Engineer: The target is a DUF3467 domain-containing protein from Alphaproteobacteria. Its site is mostly strands, with adjoining loops and a helix.

Target sequence: MSEQDQPTNTPEGVTIVIDPDCRDVFVDGVIGATVRDGIVRLNLVNIRPSLDGSDQEHAVVSRLILSRSAVRNLHNALGQVMGRLTRDGDRARPPEAGPSAGNA

Starting minibinder, 93 residues: LKGLLIIISADDSEDAVIWFIDFELFGPSPSGIDYVEESAEEFRRSLGGGRATVTMKDLDTGEEEVERMTREQLREFIRELRRELERLRRERR

Analyst: The binder's second strand pairs with the target's backbone at Ile31, Ala33 and Val35. All structures here are computed, so every binding effect is a prediction rather than a measurement.

Engineer: Binder loop residue Glu14 forms a salt bridge with target Arg68, and Pro30, in the binder's first helix, rests against target Asp55. What is the verdict on Glu14 to Asp with Pro30 to Ala: tighter, looser or the same?

Analyst: The same, as predicted, so the start remains the working design. Asp14 keeps the bridge, while Ala30 only grazes target Asp55. A shorter acid apparently suffices.

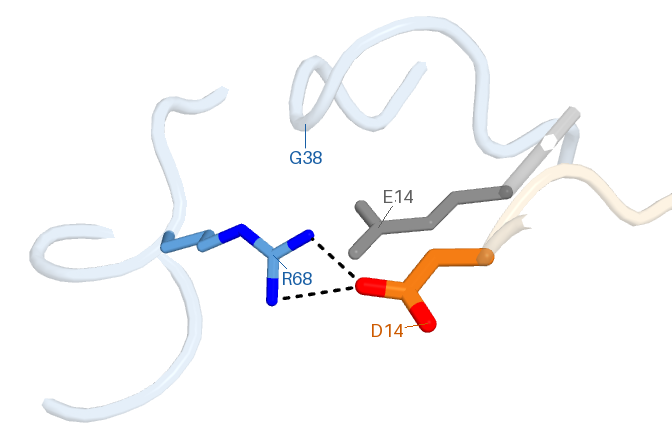
Glu14 to Asp near target Gly38 and Arg68, with the old side chain gray, the new orange and target residues blue. These views use one predicted model apiece and draw its polar contacts as dashes; a bond that most other predictions lack is treated as absent in the text.

Engineer: Arg71, in the binder's second helix, has no steady target contact. Does Arg71 to Glu undermine the working design?

Analyst: No, it keeps pace in the predictions and is not adopted. Glu71 also lacks a partner, which may explain why reversing the charge matters little.

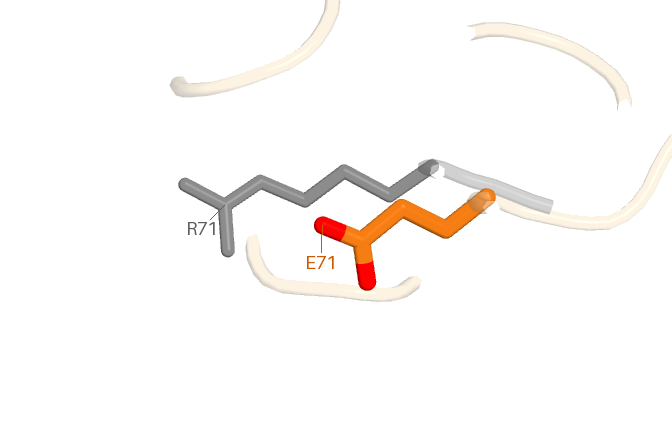
Arg71 to Glu, with no target residue close enough to draw.

Engineer: Suppose we change Asp12 to Gly, Pro28 to Val, Pro30 to Lys and Gly32 to Leu. The first two sit in loops without lasting contacts, Pro30 meets target Asp55, and Gly32, in the first helix, grazes target Ile31 and Hi­s58. Is this a poorer binder?

Analyst: No, it is predicted to be better and becomes the working design. Leu32 packs against target Ile31 and His58, Lys30 skims target Asp55, and the loop pair stays free. Leucine plausibly fills space that glycine leaves empty, though no change is isolated.

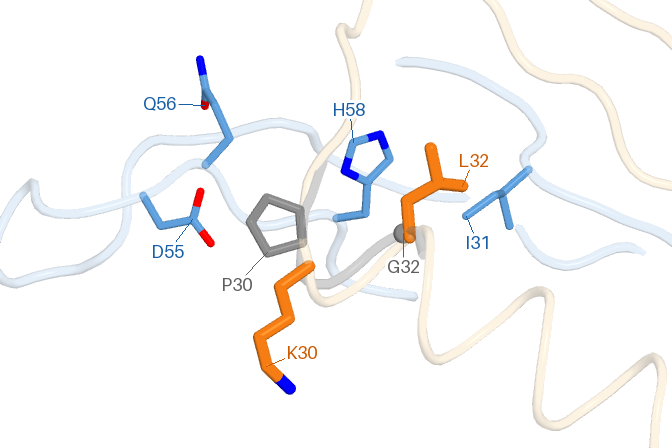
Gly32 to Leu and Pro30 to Lys, with target Ile31, Asp55 and His58.

Engineer: Binder loop residue Asp15 touches target Arg36 and Asp37, and strand residue Phe20 covers target Val30 and Gly32. Binder Leu32 has its new packing, and Arg89, in the second helix, pairs with target Asp55. Do Asp15 to Pro, Phe20 to Leu, Leu32 to Phe and Arg89 to Ile reduce affinity?

Analyst: Yes, predicted affinity falls sharply. The binder cannot be placed reliably, so there are no new contacts to explain the loss.

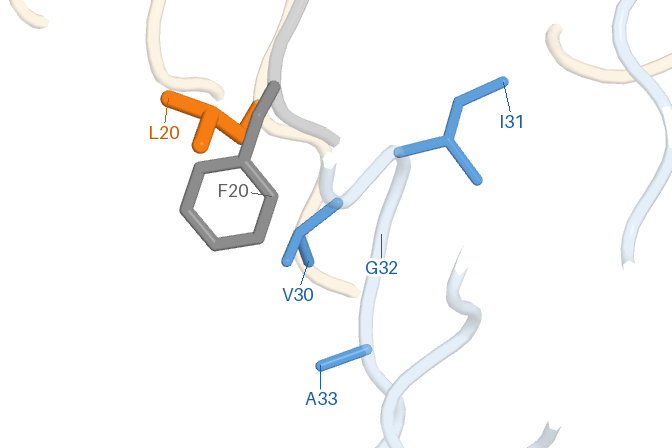
Phe20 to Leu, with target Val30 through Ala33.

Engineer: I'm weighing an order for Ser29 to Gln, Leu32 to Val, Tyr35 to Ala and Arg89 to Thr. Loop residue Ser29 hydrogen-bonds to target His58. Tyr35, in the binder's first helix, lies against target Ile31 and hydrogen-bonds to target Asn43. Better or worse?

Analyst: Far worse; computed binding drops. Val32 retains leucine's partners, but Gln29 meets target His58 without the hydrogen bond, and Ala35 and Thr89 lose contact. These losses probably add up.

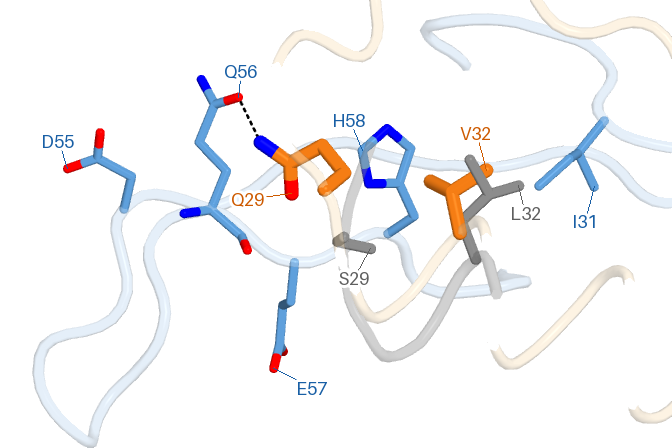
Ser29 to Gln and Leu32 to Val, with target Ile31, Gln56 and His58.

Engineer: Could Glu14 to Phe and Ser29 to Ala, replacing the partners of target Arg68 and His58, boost binding?

Analyst: No, they are expected to reduce it greatly. Phe14 leans on target Arg68 without pairing charges, Ala29 cannot make serine's hydrogen bond, and binder Leu32 and Tyr35 lose some packing. Nonpolar groups seem ill suited to one or both spots.

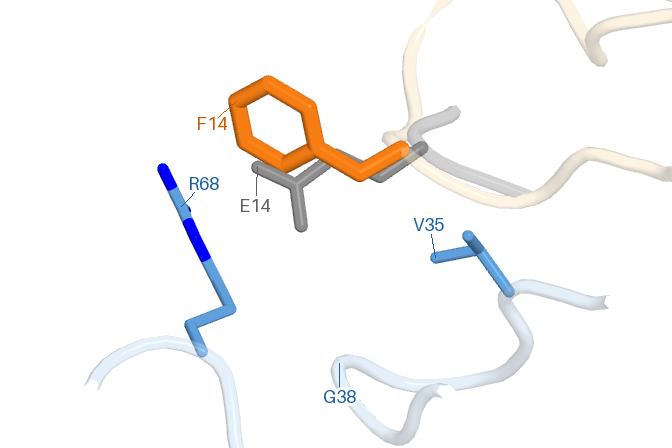
Glu14 to Phe, with target Val35, Gly38 and Arg68.

Engineer: Take Glu14 to Asp, facing target Arg68, with Leu32 to Arg, where leucine covers target Ile31 and His58. Tighter, looser or the same?

Analyst: Much looser, by prediction. Asp14 keeps its bridge. Arg32 retains the packing and hydrogen-bonds to target His58, while binder Ser29 loses that bond. Since Asp14 is tolerated earlier, the likelier cause is arginine bringing charge against a hydrophobic residue and competing with serine.

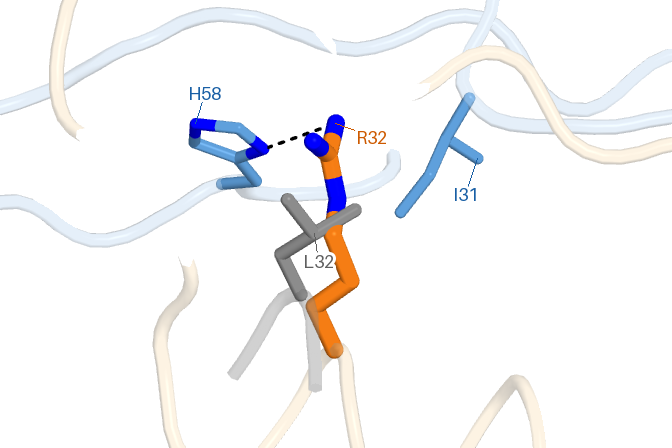
Leu32 to Arg, with target Ile31 and His58.

Engineer: Binder Leu32 and Tyr35 share target Ile31. Do Leu32 to Glu and Tyr35 to Phe undermine the working design?

Analyst: Yes, modelled binding weakens. Both still pack, but Phe35 lacks the hydroxyl that bonds to target Asn43. That loss, or a charge beside target Ile31, could be responsible.

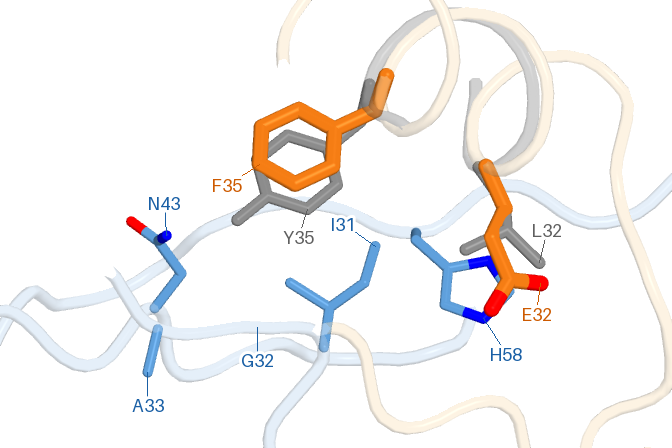
Tyr35 to Phe and Leu32 to Glu, with target Ile31, Asn43 and His58.

Engineer: Binder strand residue Ala16 pairs with target Val35 through the backbone. Suppose Ala16 to Tyr accompanies Glu14 to Asp at the salt bridge. Is the binder poorer?

Analyst: No, it is predicted to be about as good, and neither change is kept. Tyr16 preserves the pairing and adds packing against target Val35, while Asp14 loses the bridge. Either the bridge is dispensable or new contacts compensate.

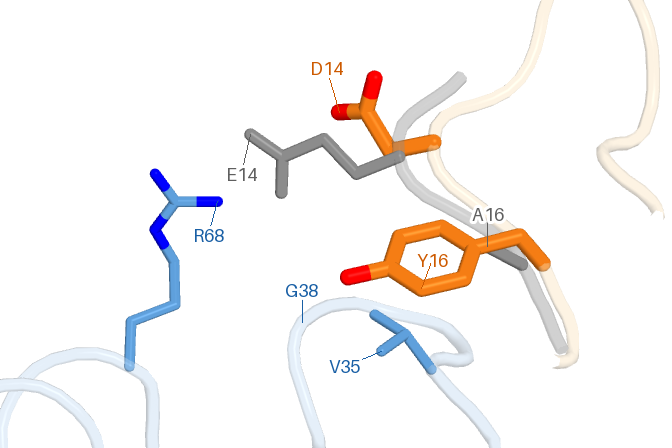
Ala16 to Tyr and Glu14 to Asp, with target Val35 and Arg68.

Engineer: Binder Glu14 pairs with target Arg68, and binder Lys30 just brushes target Asp55. Do Glu14 to Leu and Lys30 to Phe reduce affinity?

Analyst: Yes, computed affinity declines. Leu14 hardly reaches target Arg68, while Phe30 gains a backbone hydrogen bond with target Asp55. A greasy residue replacing the acid may be the cost.

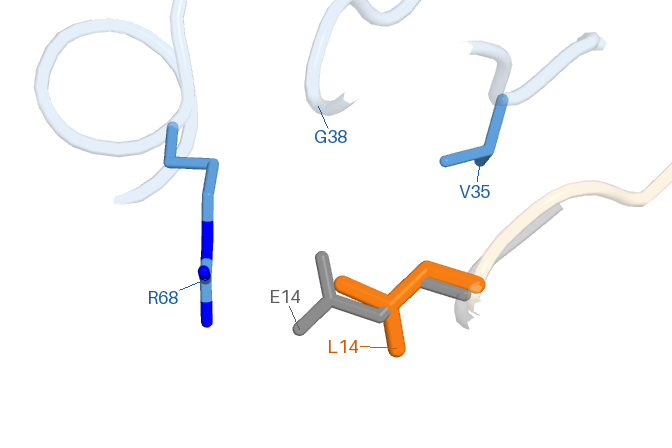
Glu14 to Leu, with target Val35, Gly38 and Arg68.

Engineer: If I order Lys30 to Tyr alone, at that light contact with target Asp55, is binding better or worse?

Analyst: Neither; the prediction is about the same, so lysine stays. Tyr30 makes a backbone hydrogen bond with target Asp55. Side-chain identity seems to matter little here, which points toward Leu14 in the previous design.

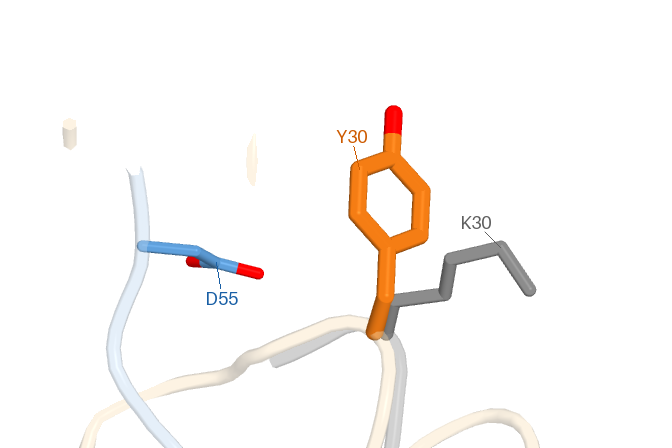
Lys30 to Tyr, with target Asp55.

Engineer: Could Glu14 to Phe, at the salt bridge, and Phe20 to Tyr, over target Val30 and Gly32, boost binding?

Analyst: No, a large drop is expected. Phe14 scarcely meets target Arg68, and Tyr20 keeps its backbone bond but loses the packing. The hydroxyl may fit this nonpolar patch badly, though Phe14 could also account for the drop.

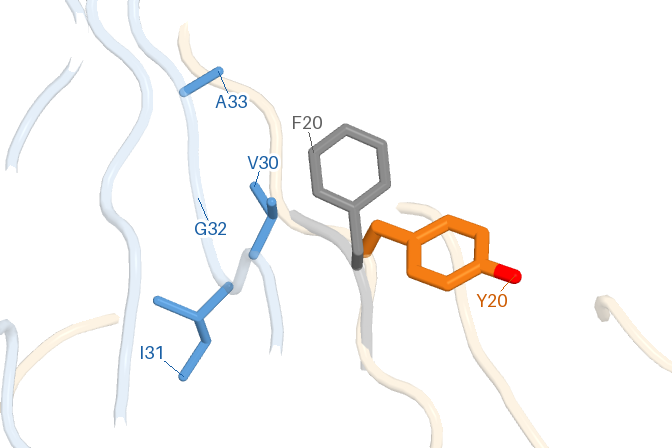
Phe20 to Tyr, with target Val30 through Ala33.

Engineer: Ser31, in the binder's first helix, hydrogen-bonds to the backbone of target His58. What is the verdict on Ser31 to Leu with Phe20 to Leu, Ser29 to Leu and Arg89 to His, which replace partners of target Val30, His58 and Asp55?

Analyst: Far looser in the predictions, with no trustworthy bound arrangement. Losing both serine hydroxyls and the phenyl ring may contribute, but the causes cannot be separated.

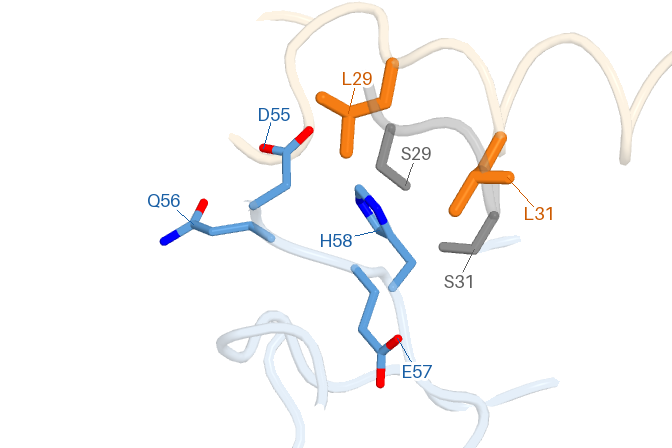
Ser29 to Leu and Ser31 to Leu, with target Asp55 through His58.

Engineer: Do Ser31 to Tyr and Tyr35 to Gln, at the hydrogen bonds to target His58 and Asn43, undermine the working design?

Analyst: Yes, predicted binding suffers. Tyr31 reaches target Val60, but both hydrogen bonds vanish, Gln35 holds no steady contact, and binder Leu32 leaves target His58. The new packing apparently cannot repay those losses.

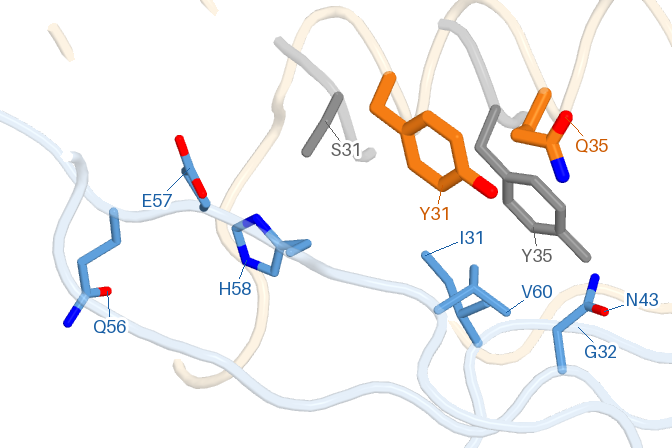
Tyr35 to Gln and Ser31 to Tyr, with target Asn43, His58 and Val60.

Engineer: Binder strand residue Trp19 only grazes target Ile31 and Gly32. Suppose Trp19 to Phe comes with Arg71 to Glu, away from the interface. Is the binder poorer?

Analyst: No, it is modelled as better, and both changes join the working design. Phe19 still only grazes, Glu71 stays free, and binder Phe20 gains packing against target Ile31. Glu71 alone is neutral earlier, so the smaller ring probably helps, perhaps by letting its neighbor settle.

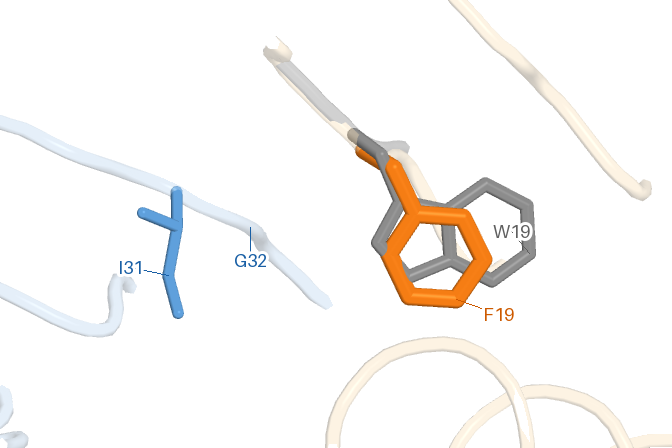
Trp19 to Phe, with target Ile31 and Gly32.

Engineer: Glu64, in the binder's fourth strand, has no lasting target contact. Does Glu64 to Val reduce affinity?

Analyst: No, predicted affinity holds, and glutamate stays. Val64 makes no contact either, presumably lying too far away to matter.

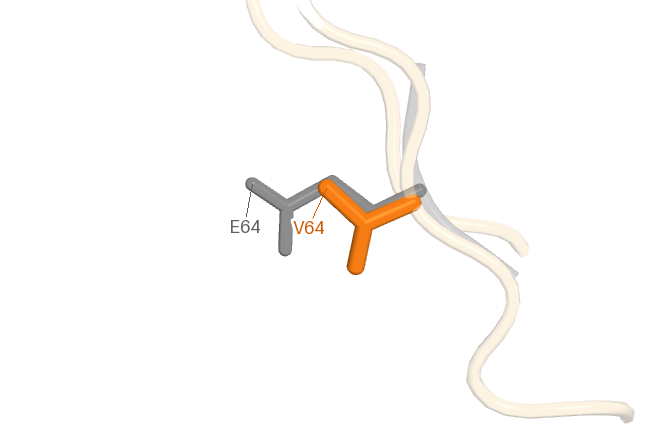
Glu64 to Val, with no target residue close enough to draw.

Engineer: I'm considering Glu14 to Trp, Val17 to Thr, Ser31 to Lys and Tyr35 to Thr. Strand residue Val17 rests on target Thr34, and the others bond to target Arg68, His58 and Asn43. Better or worse?

Analyst: Far worse, by prediction. No dependable complex emerges, so I can only infer that too many contacts are disturbed together.

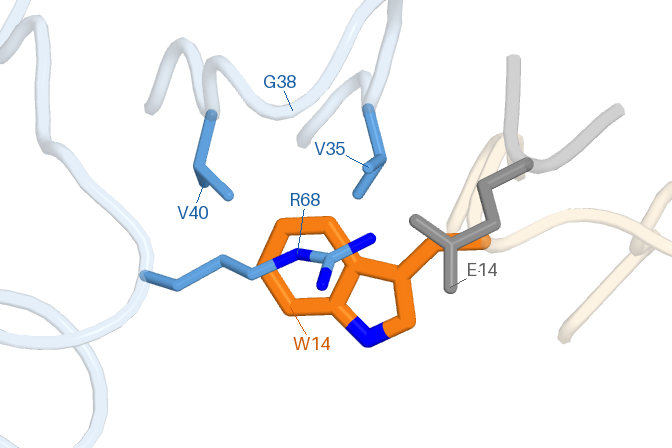
Glu14 to Trp, with target Val35, Val40 and Arg68.

Engineer: Binder loop residue Leu25 has no steady target partner. Could Leu25 to Arg boost binding?

Analyst: Yes, a boost is expected, and the change is kept. Arg25 also lacks a steady partner. Binder Asp15 gains a salt bridge with target Arg36, while binder Phe26 loses target Gly29 and His58. Attraction to nearby target Asp28 is possible, but the contacts do not clearly explain the gain.

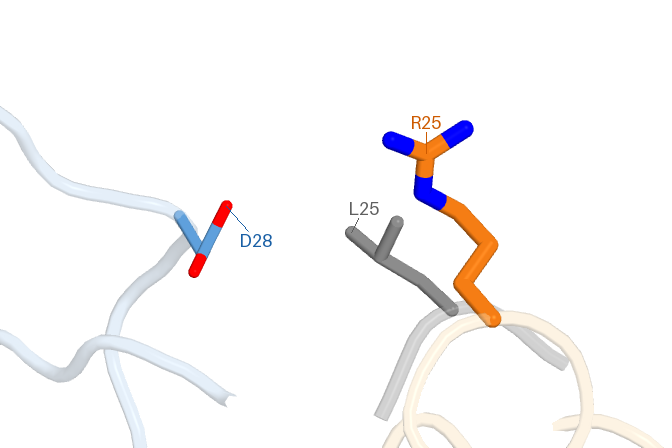
Leu25 to Arg, with target Asp28.

Engineer: Which design is best overall?

Analyst: The one combining Asp12 to Gly, Trp19 to Phe, Leu25 to Arg, Pro28 to Val, Pro30 to Lys, Gly32 to Leu and Arg71 to Glu. It is predicted to bind far better than the start, with a confidently modelled interface.

Final sequence: LKGLLIIISADGSEDAVIFFIDFERFGVSKSLIDYVEESAEEFRRSLGGGRATVTMKDLDTGEEEVERMTEEQLREFIRELRRELERLRRERR

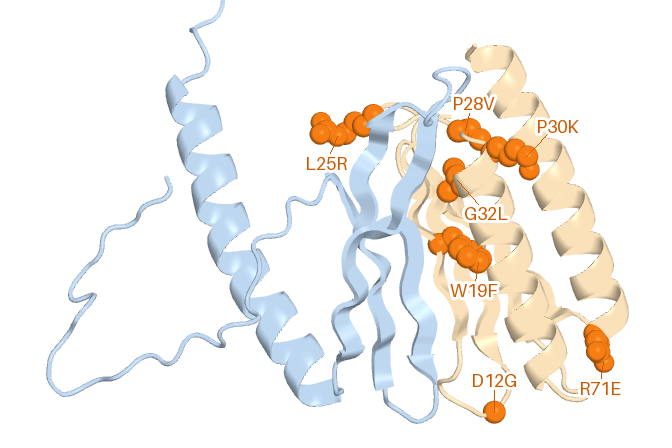
The final complex, with the target pale blue, the binder pale orange and changed side chains as orange spheres.

Engineer: What does this target want from a binder?

Analyst: The predictions favor a strand pairing through binder positions 16, 18 and 20, with Phe20, Leu32 and Tyr35 gathered around target Ile31. They favor serines at 29 and 31 for target His58, the Tyr35 hydroxyl for target Asn43, an acid at 14 facing target Arg68, and Arg89 facing target Asp55. Binder Arg25 and probably Phe19 help without firm contacts, while positions 30, 64 and 71 look tolerant.

They disfavor hydrophobic residues at binder position 14, charges at 32, and replacing Phe20, Tyr35 or those serines, although these warnings come from designs with several changes at once.